A tyrosine, with a leucine and several arginines nearby, marks a helical face of the target, the DUF4143 domain-containing protein from Pseudomonadota. The binder is a 70-residue minibinder.

Target sequence: MAAAISNRAKVQHFSTESSLVECFVGKLQAGRTTFGSVQVTTEWNHRSGLVDVLARDGAQALVAFEAKLSDWRRGFLQAYRNTAYANRAYVLMPEKTAHRALCDQEEFEFRGIGLCAFNGKEVKILIEAAEQDPLLQWLRVRAHEHFNSLPDERRSRLSRSRSRPVQTA

Starting binder: MYLPEDFSPEALELIKKYARAAAEGGEPAQVTISDGSLYDAFITDDDDVLLLPSKYKKPVDTPYSVSVEL

Here is the predicted structure of the unmutated complex.
């Protein structure tokens, strides 16, 4: 009885995929998810489309995410395509709708595609993605080149026009 | 693993035809090779194809399914 009242704590509702992605990217960049500290990019062109979210972790593993509010099957096929260059591929869904995709967990596992649920506060892995070497090495290389061209968050604090000698330890 | 250049021009064009058609529905085309190997074919933005081998995939009944020989 009392637990039901406390369990009604408000979770974030996402009205658009963009709002889901923006909020999720913020959590990834904060480094407090199960993916740890990651570089993050969005809408990177893998030549068959744009991945919604692509992350690179400290071990140089590439993790791709396709965001869907409810229609997991289209996101699932998009995530499968991302295995061409990513070590892990996930469908990302709001927590409230992610539960329905669990009914098809065997299909996800058969293709090695994971499922991430997000409620605006916490990222949960409902189905683990298979860890694999990407099949298209040239595309994997292009993904890494993209990340290597991105500014470091520490270096983005300001493009100092006049560099001072760096204080060395 | 088979790459697009492993196929005859005729086979590759057939794969692309199915991949283009499947892309209109947001899907890959399913490609079955004569040795029993299964691939998914995605059309690229420059009209090439990405072939992803399926280690765990069974053939599915879809209008975007094609069989080819090397």
């Amino acid at each position: 009885m009392a637990a039901a009242i406390s369990n009604r704590a408000k979770v974030q509702h996402f009205s658009t995929e963009s709002s889901l992605v923006e909020c999720f990217v913020g959590k990834l960049q904060a480094g407090r998810t199960t993916f740890g500290s990651v570089q993050v990019t969005t809408e990177w062109n893998h030549r068959s489309g744009l991945v919604d979210v692509l992350a690179r972790d400290g071990a140089q593993a590439l993790v791709a995410f396709e965001a869907k509010l409810s229609d997991w099957r289209r996101g699932f096929l998009q995530a499968y395509r991302n295995t061409a260059y990513a070590n892990r591929a996930y469908v990302l869904m709001p927590e409230k709708t992610a539960h329905r995709a669990l009914c098809d967990q065997e299909e996800f596992e058969f293709r090695g595609i994971g499922l991430c649920a997000f409620n605006g506060k916490e990222v949960k892995i409902l189905i683990e993605a298979a860890e694999q070497d990407p099949l298209l090495q040239w595309l994997r290389v292009r993904a890494h080149e993209h990340f290597n061209s991105l500014p470091d968050e520490r270096r983005s604090r300001l493009s100092r026009s006049r560099s001072r000698p760096v204080q060395t330890a | 693993m088979y790459l697009p250049e492993d196929f005859s021009p005729e086979a590759l064009e057939l794969i692309k035809k199915y991949a283009r058609a499947a892309a209109e529905g947001g899907e890959p085309a399913q490609v079955t090779i004569s040795d029993g190997s299964l691939y998914d074919a995605f059309i690229t933005d420059d009209d090439d194809v990405l072939l992803l081998p399926s280690k765990y995939k069974k053939p599915v009944d879809t209008p975007y399914s094609v069989s080819v020989e090397l």

Every structure here, and every gain, loss or lack of change, is a computed estimate, not a measurement. Mutations are always in the binder, and each mutant is compared with its parent sequence, the best design so far.

## Mutant 1: P4->L

P4->L replaces a loop proline whose contacts are unknown, since the starting binder has no reliable placement on the target. Per the model, the mutation probably impairs recognition. The mutant cannot be placed either, so no contact explains the loss.

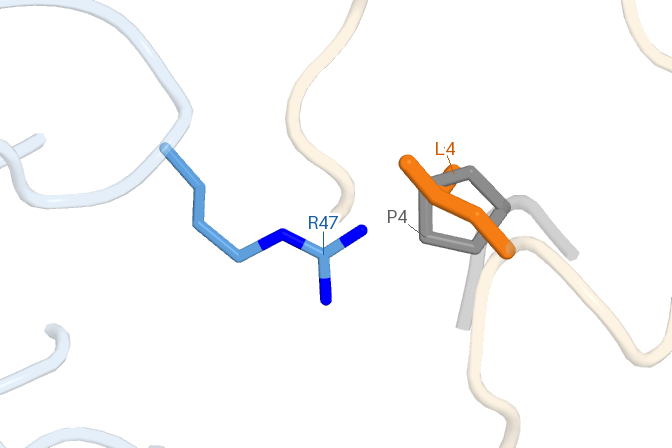
P4->L near target R47, with the parent laid onto the mutant's pose; old side chains are gray, new ones orange and target residues blue. Only one of the repeated predictions is pictured each time, with dashes for its possible hydrogen bonds; the text goes by what most predictions agree on, which may be fewer bonds.

## Mutant 2: L52->E

L52->E puts a charge in the third strand. With it, predicted binding weakens. The pose remains uncertain, but glutamate may suit a strand less well than leucine.

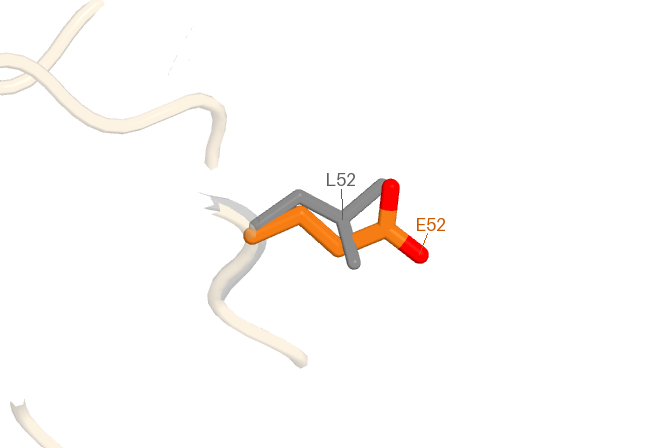
L52->E, with the parent laid onto the mutant's pose and no target residue in range.

## Mutant 3: L50->S, P53->T

L50->S and P53->T add hydroxyls to the same strand. The binder bearing them is expected to stick worse than the parent sequence. There are still no dependable contacts to say why.

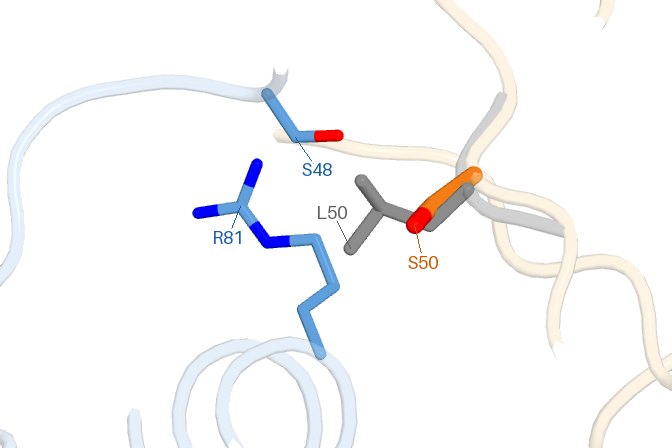
L50->S near target S48 and R81, with the parent laid onto the mutant's pose.

## Mutant 4: A23->D, G26->L, Y56->D

A23->D lies in the first helix, while G26->L and Y56->D lie in loops. For this trio, computed binding is far higher, and the mutant becomes the parent sequence.

A defined pose emerges. D23 forms a salt bridge and a backbone hydrogen bond with target R74, L26 rests against target R73 and R74, and D56 pairs with target R111. The acids plausibly complement these arginines while leucine covers their aliphatic stems, though no single mutation can take the credit.

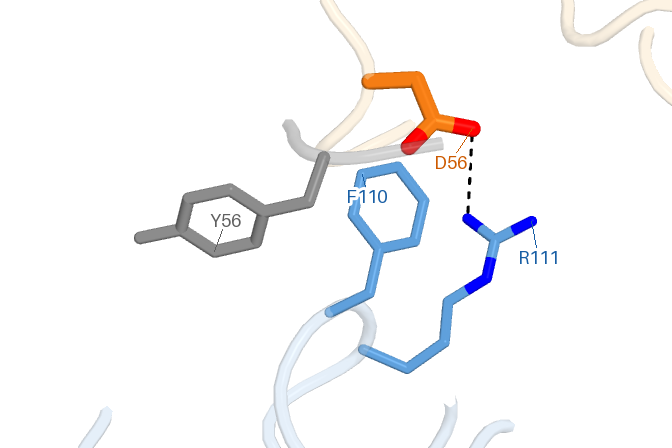
Y56->D beside target F110 and R111.

## Mutant 5: T32->S

T32->S trims a first-strand residue with no lasting target contact. Per the model, it probably leaves recognition intact. Serine also stays off the interface, and the mutation is not kept.

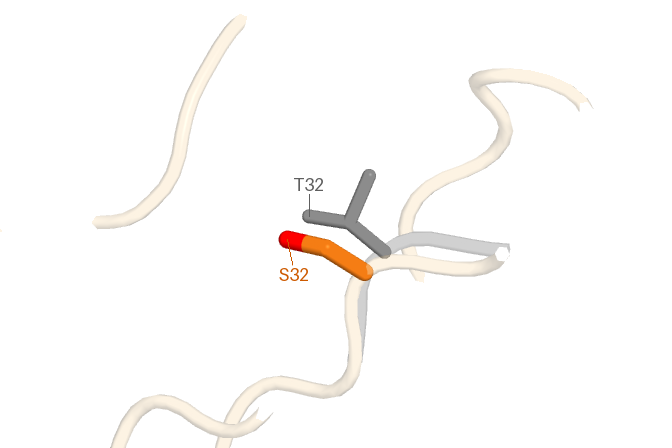
T32->S, with no target residue close enough to draw.

## Mutant 6: L26->S, D45->V

L26->S removes the leucine lying on target R73 and R74, and D45->V replaces a loop acid that grazes target S48, G49 and L50. With both, modelled binding weakens sharply.

V45 meets target R47 through packing and a backbone hydrogen bond, and binder L50 reaches target L139. However, S26 only brushes target L77, and D23 lets go of target R74. Losing the hold on that arginine probably outweighs the gains.

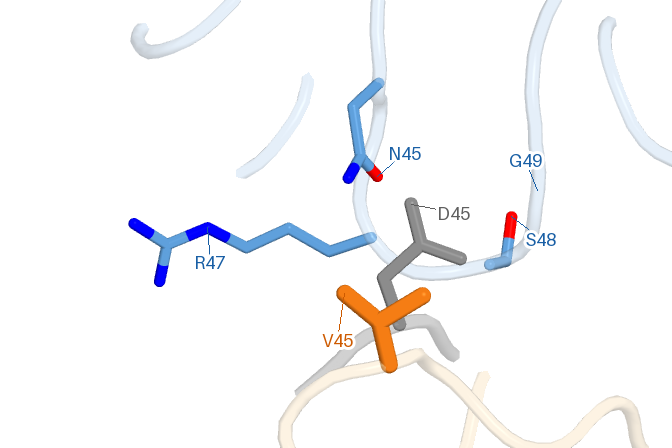
D45->V near target R47, S48 and G49, with the parent laid onto the mutant's pose.

## Mutant 7: E27->G, F42->Y

E27->G alters a loop residue that skims target L77, and F42->Y a second-strand ring seated on target L77, Y80 and R81. This binder is predicted to stick far worse than the parent sequence. It has no reliable pose; a buried hydroxyl or a looser loop could be responsible.

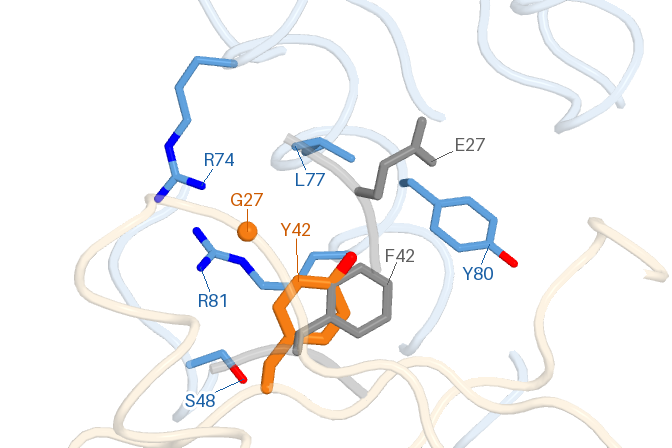
F42->Y and E27->G with target R74, L77, Y80 and R81.

## Mutant 8: D40->Y, D56->W

D40->Y replaces a second-strand acid that packs against and hydrogen-bonds to target Y80, and D56->W replaces the salt-bridge partner of target R111. For the pair, computed binding is steady, and the parent sequence stays.

Y40 lies against target Y80 and R111, W56 against target F110 and R111, and binder V60 reaches target F110. Added packing seems to offset the lost polar bonds.

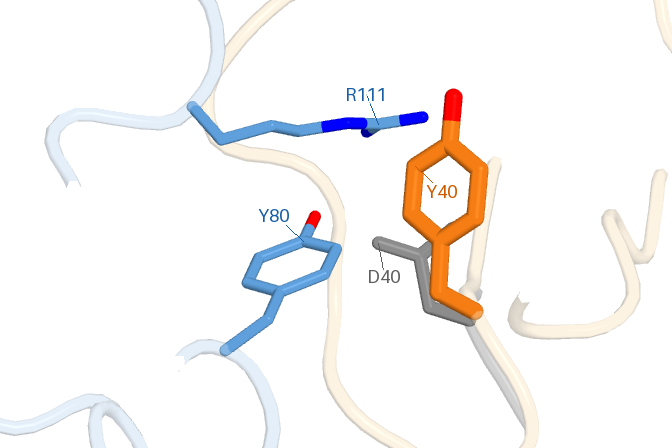
D40->Y beside target Y80 and R111.

## Mutant 9: F42->I

F42->I swaps the ring on target L77, Y80 and R81 for a branched aliphatic side chain. Per the model, it probably enhances recognition greatly, and it is carried forward.

I42 touches the same residues, but its neighbours shift. Binder D45 gains packing with target S48 and a salt bridge to target R81. Binder L52 trades target A84 and L135 for Y80, and binder D56 loses its bridge to target R111. The smaller, strand-favoring isoleucine may let the sheet settle more snugly against the helix.

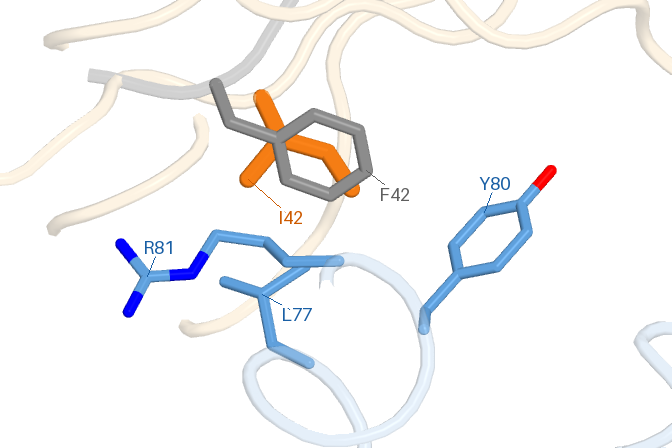
F42->I against target L77, Y80 and R81.

## Mutant 10: I42->V, D45->P, P53->N

I42->V shortens that isoleucine, and P53->N changes a residue at the fringe of target Y80 and L135. D45->P removes an acid that bridges to target R81, lies on S48 and G49, and bonds backbone to backbone with S48. With all three, predicted binding weakens greatly. The pose becomes uncertain; proline's lack of both charge and an amide hydrogen is one possible cause.

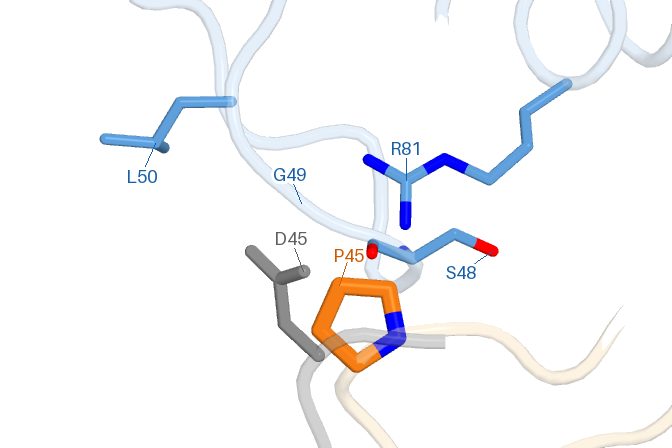
D45->P laid onto the parent's pose, near target S48, G49, L50 and R81.

## Mutant 11: D23->K, T44->I, D45->N

D23->K reverses the charge facing target R74, T44->I changes a second-strand residue resting on target S48, and D45->N neutralizes the partner of target R81. The binder bearing them is expected to stick far worse than the parent sequence.

K23 merely grazes target L77, I44 contacts target S48 and R81, and N45 hydrogen-bonds to the backbone of target R47. The lost salt bridges are the likely cost.

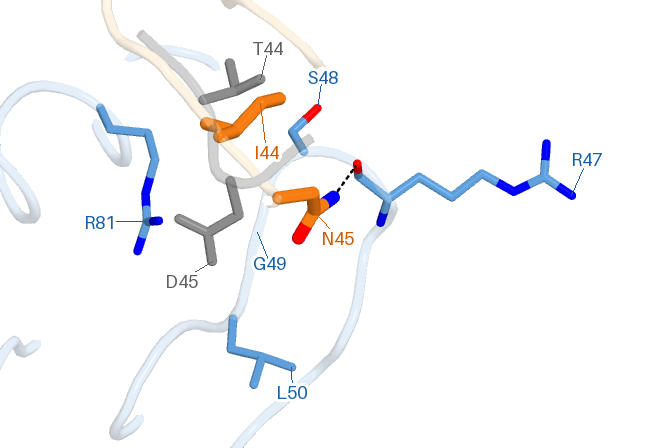
D45->N and T44->I near target R47, S48 and R81.

## Mutant 12: M1->Q, L51->P

M1->Q changes the terminal residue lying on target L135, and L51->P a third-strand residue that hardly reaches it. For these mutations, modelled binding is far lower. No dependable pose remains, perhaps because proline disrupts the strand.

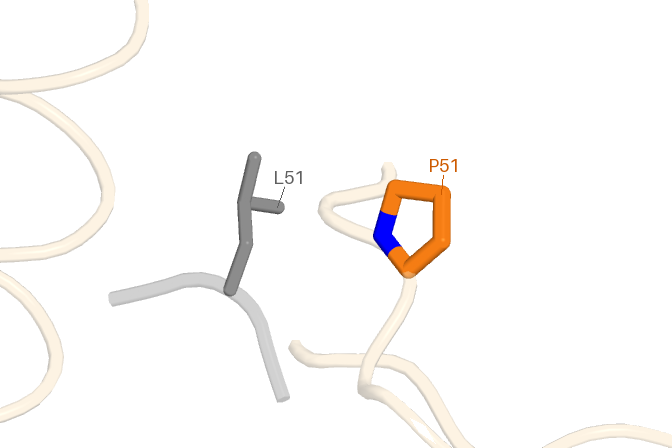
L51->P laid onto the parent's pose, with no target residue in range.

## Mutant 13: T44->H

T44->H enlarges the residue on target S48. Per the model, it probably impairs recognition severely.

H44 makes only glancing contact with target S48, L50 and R81. Next door, binder D45 loses its backbone bond to target S48, its packing with G49 and its bridge to R81. The ring appears to push this loop out of position.

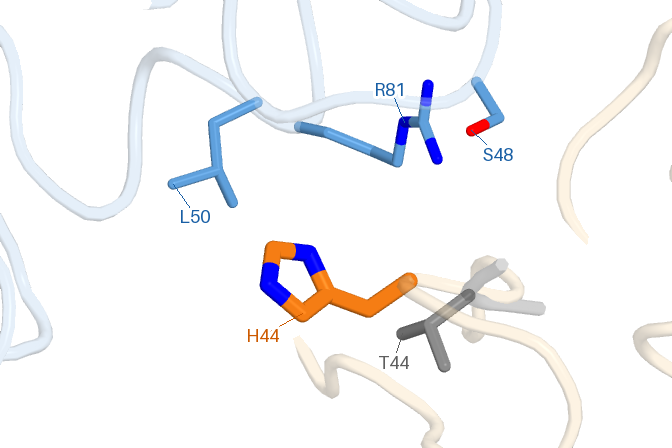
T44->H near target S48, L50 and R81.

## Mutant 14: I42->L, T44->R

I42->L reshapes the side chain on target L77, Y80 and R81, and T44->R replaces the threonine on target S48. With them, computed binding weakens.

Both positions keep those contacts, and binder I43 gains a backbone hydrogen bond to target R81. But R44 sits near the like charge of target R47, and binder D45 loses its backbone bond to target S48 and its packing with G49. Repulsion and a displaced loop may both contribute.

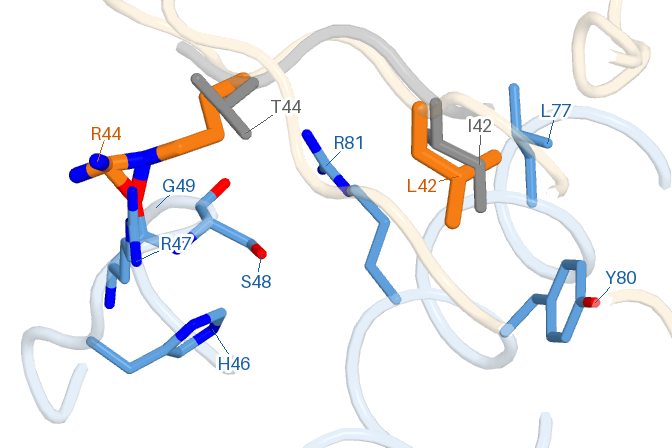
I42->L and T44->R with target R47, S48, L77, Y80 and R81.

## Mutant 15: D40->E, D56->R

D40->E lengthens an acid that engages target Y80 and now also bridges to target R111. D56->R reverses the charge of a residue resting on target F110. This binder is predicted to stick better than the parent sequence, and replaces it.

E40 keeps the same contacts, and R56 stays on target F110 despite the like charge of target R111 nearby. The contacts do not explain the gain, though glutamate's reach might improve the geometry.

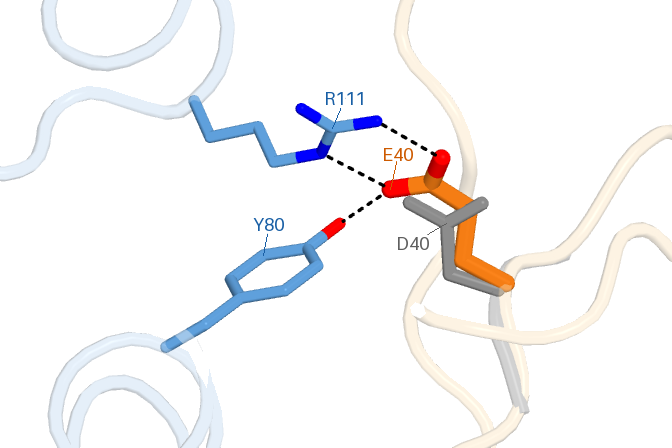
D40->E beside target Y80 and R111.

## Mutant 16: L26->M, L51->G, L52->S

L26->M alters the contact with target R73 and R74, L51->G a marginal one with target L135, and L52->S the packing against target Y80. For this set, expected binding is far lower. The binder can no longer be placed reliably, possibly because stripping the leucines destabilizes its third strand.

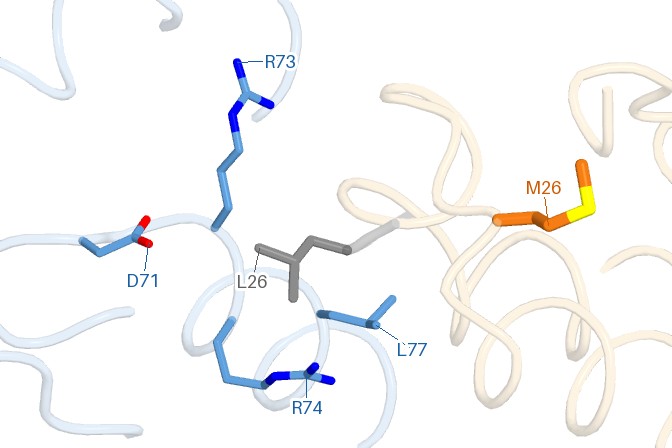
L26->M laid onto the parent's pose, near target D71, R73, R74 and L77.

## Mutant 17: D45->S, K55->I

D45->S removes the acid engaging target S48, G49 and R81, and K55->I changes a loop residue on target F110. Per the model, the pair probably impairs recognition. I55 still covers target F110, whereas S45 only skims its former partners, so position 45 is the likelier cause.

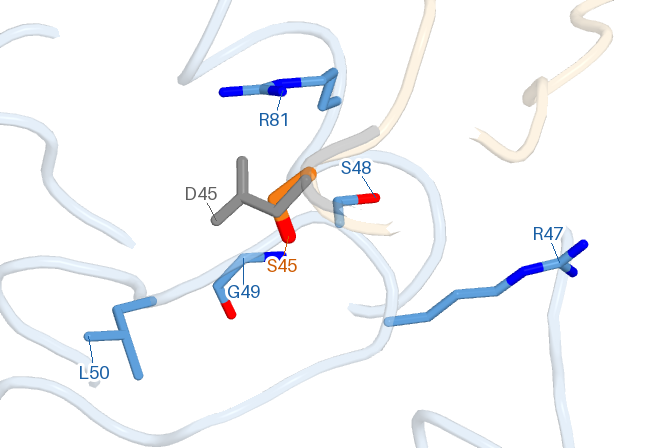
D45->S near target S48, G49 and R81.

## What the target wants

The best design is mutant 15, which carries A23->D, G26->L, D40->E, F42->I and Y56->R. It has a confidently modelled interface and is predicted to bind far better than the start.

Final binder: MYLPEDFSPEALELIKKYARAADEGLEPAQVTISDGSLYEAIITDDDDVLLLPSKRKKPVDTPYSVSVEL

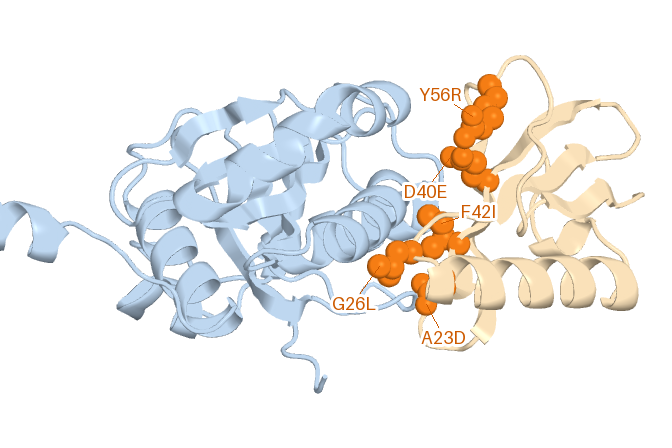
The final complex, with the target pale blue, the binder pale orange and side chains that differ from the start as orange spheres.

The predictions favor a nonpolar centre over target L77, Y80, R81 and A84, built from binder P28, I42, L50 and L52, with isoleucine preferred to phenylalanine at 42. Around it they favor acids facing arginines: binder D23 for target R74, E40 for R111 and D45 for R81. At the edges, binder L26 covers target R73 and R74, M1 and P53 meet target L135, and K55 and R56 lie on target F110. Position 56 appears tolerant of varied chemistry.

They also favor a compact threonine at binder 44, which seems to let D45 bond to the backbone of target S48. Histidine there is best avoided. On the weaker evidence of combined mutations, so are arginine at 44, loss of the acids at 23 and 45, serine at 26, tyrosine at 42, and proline or glycine at 51.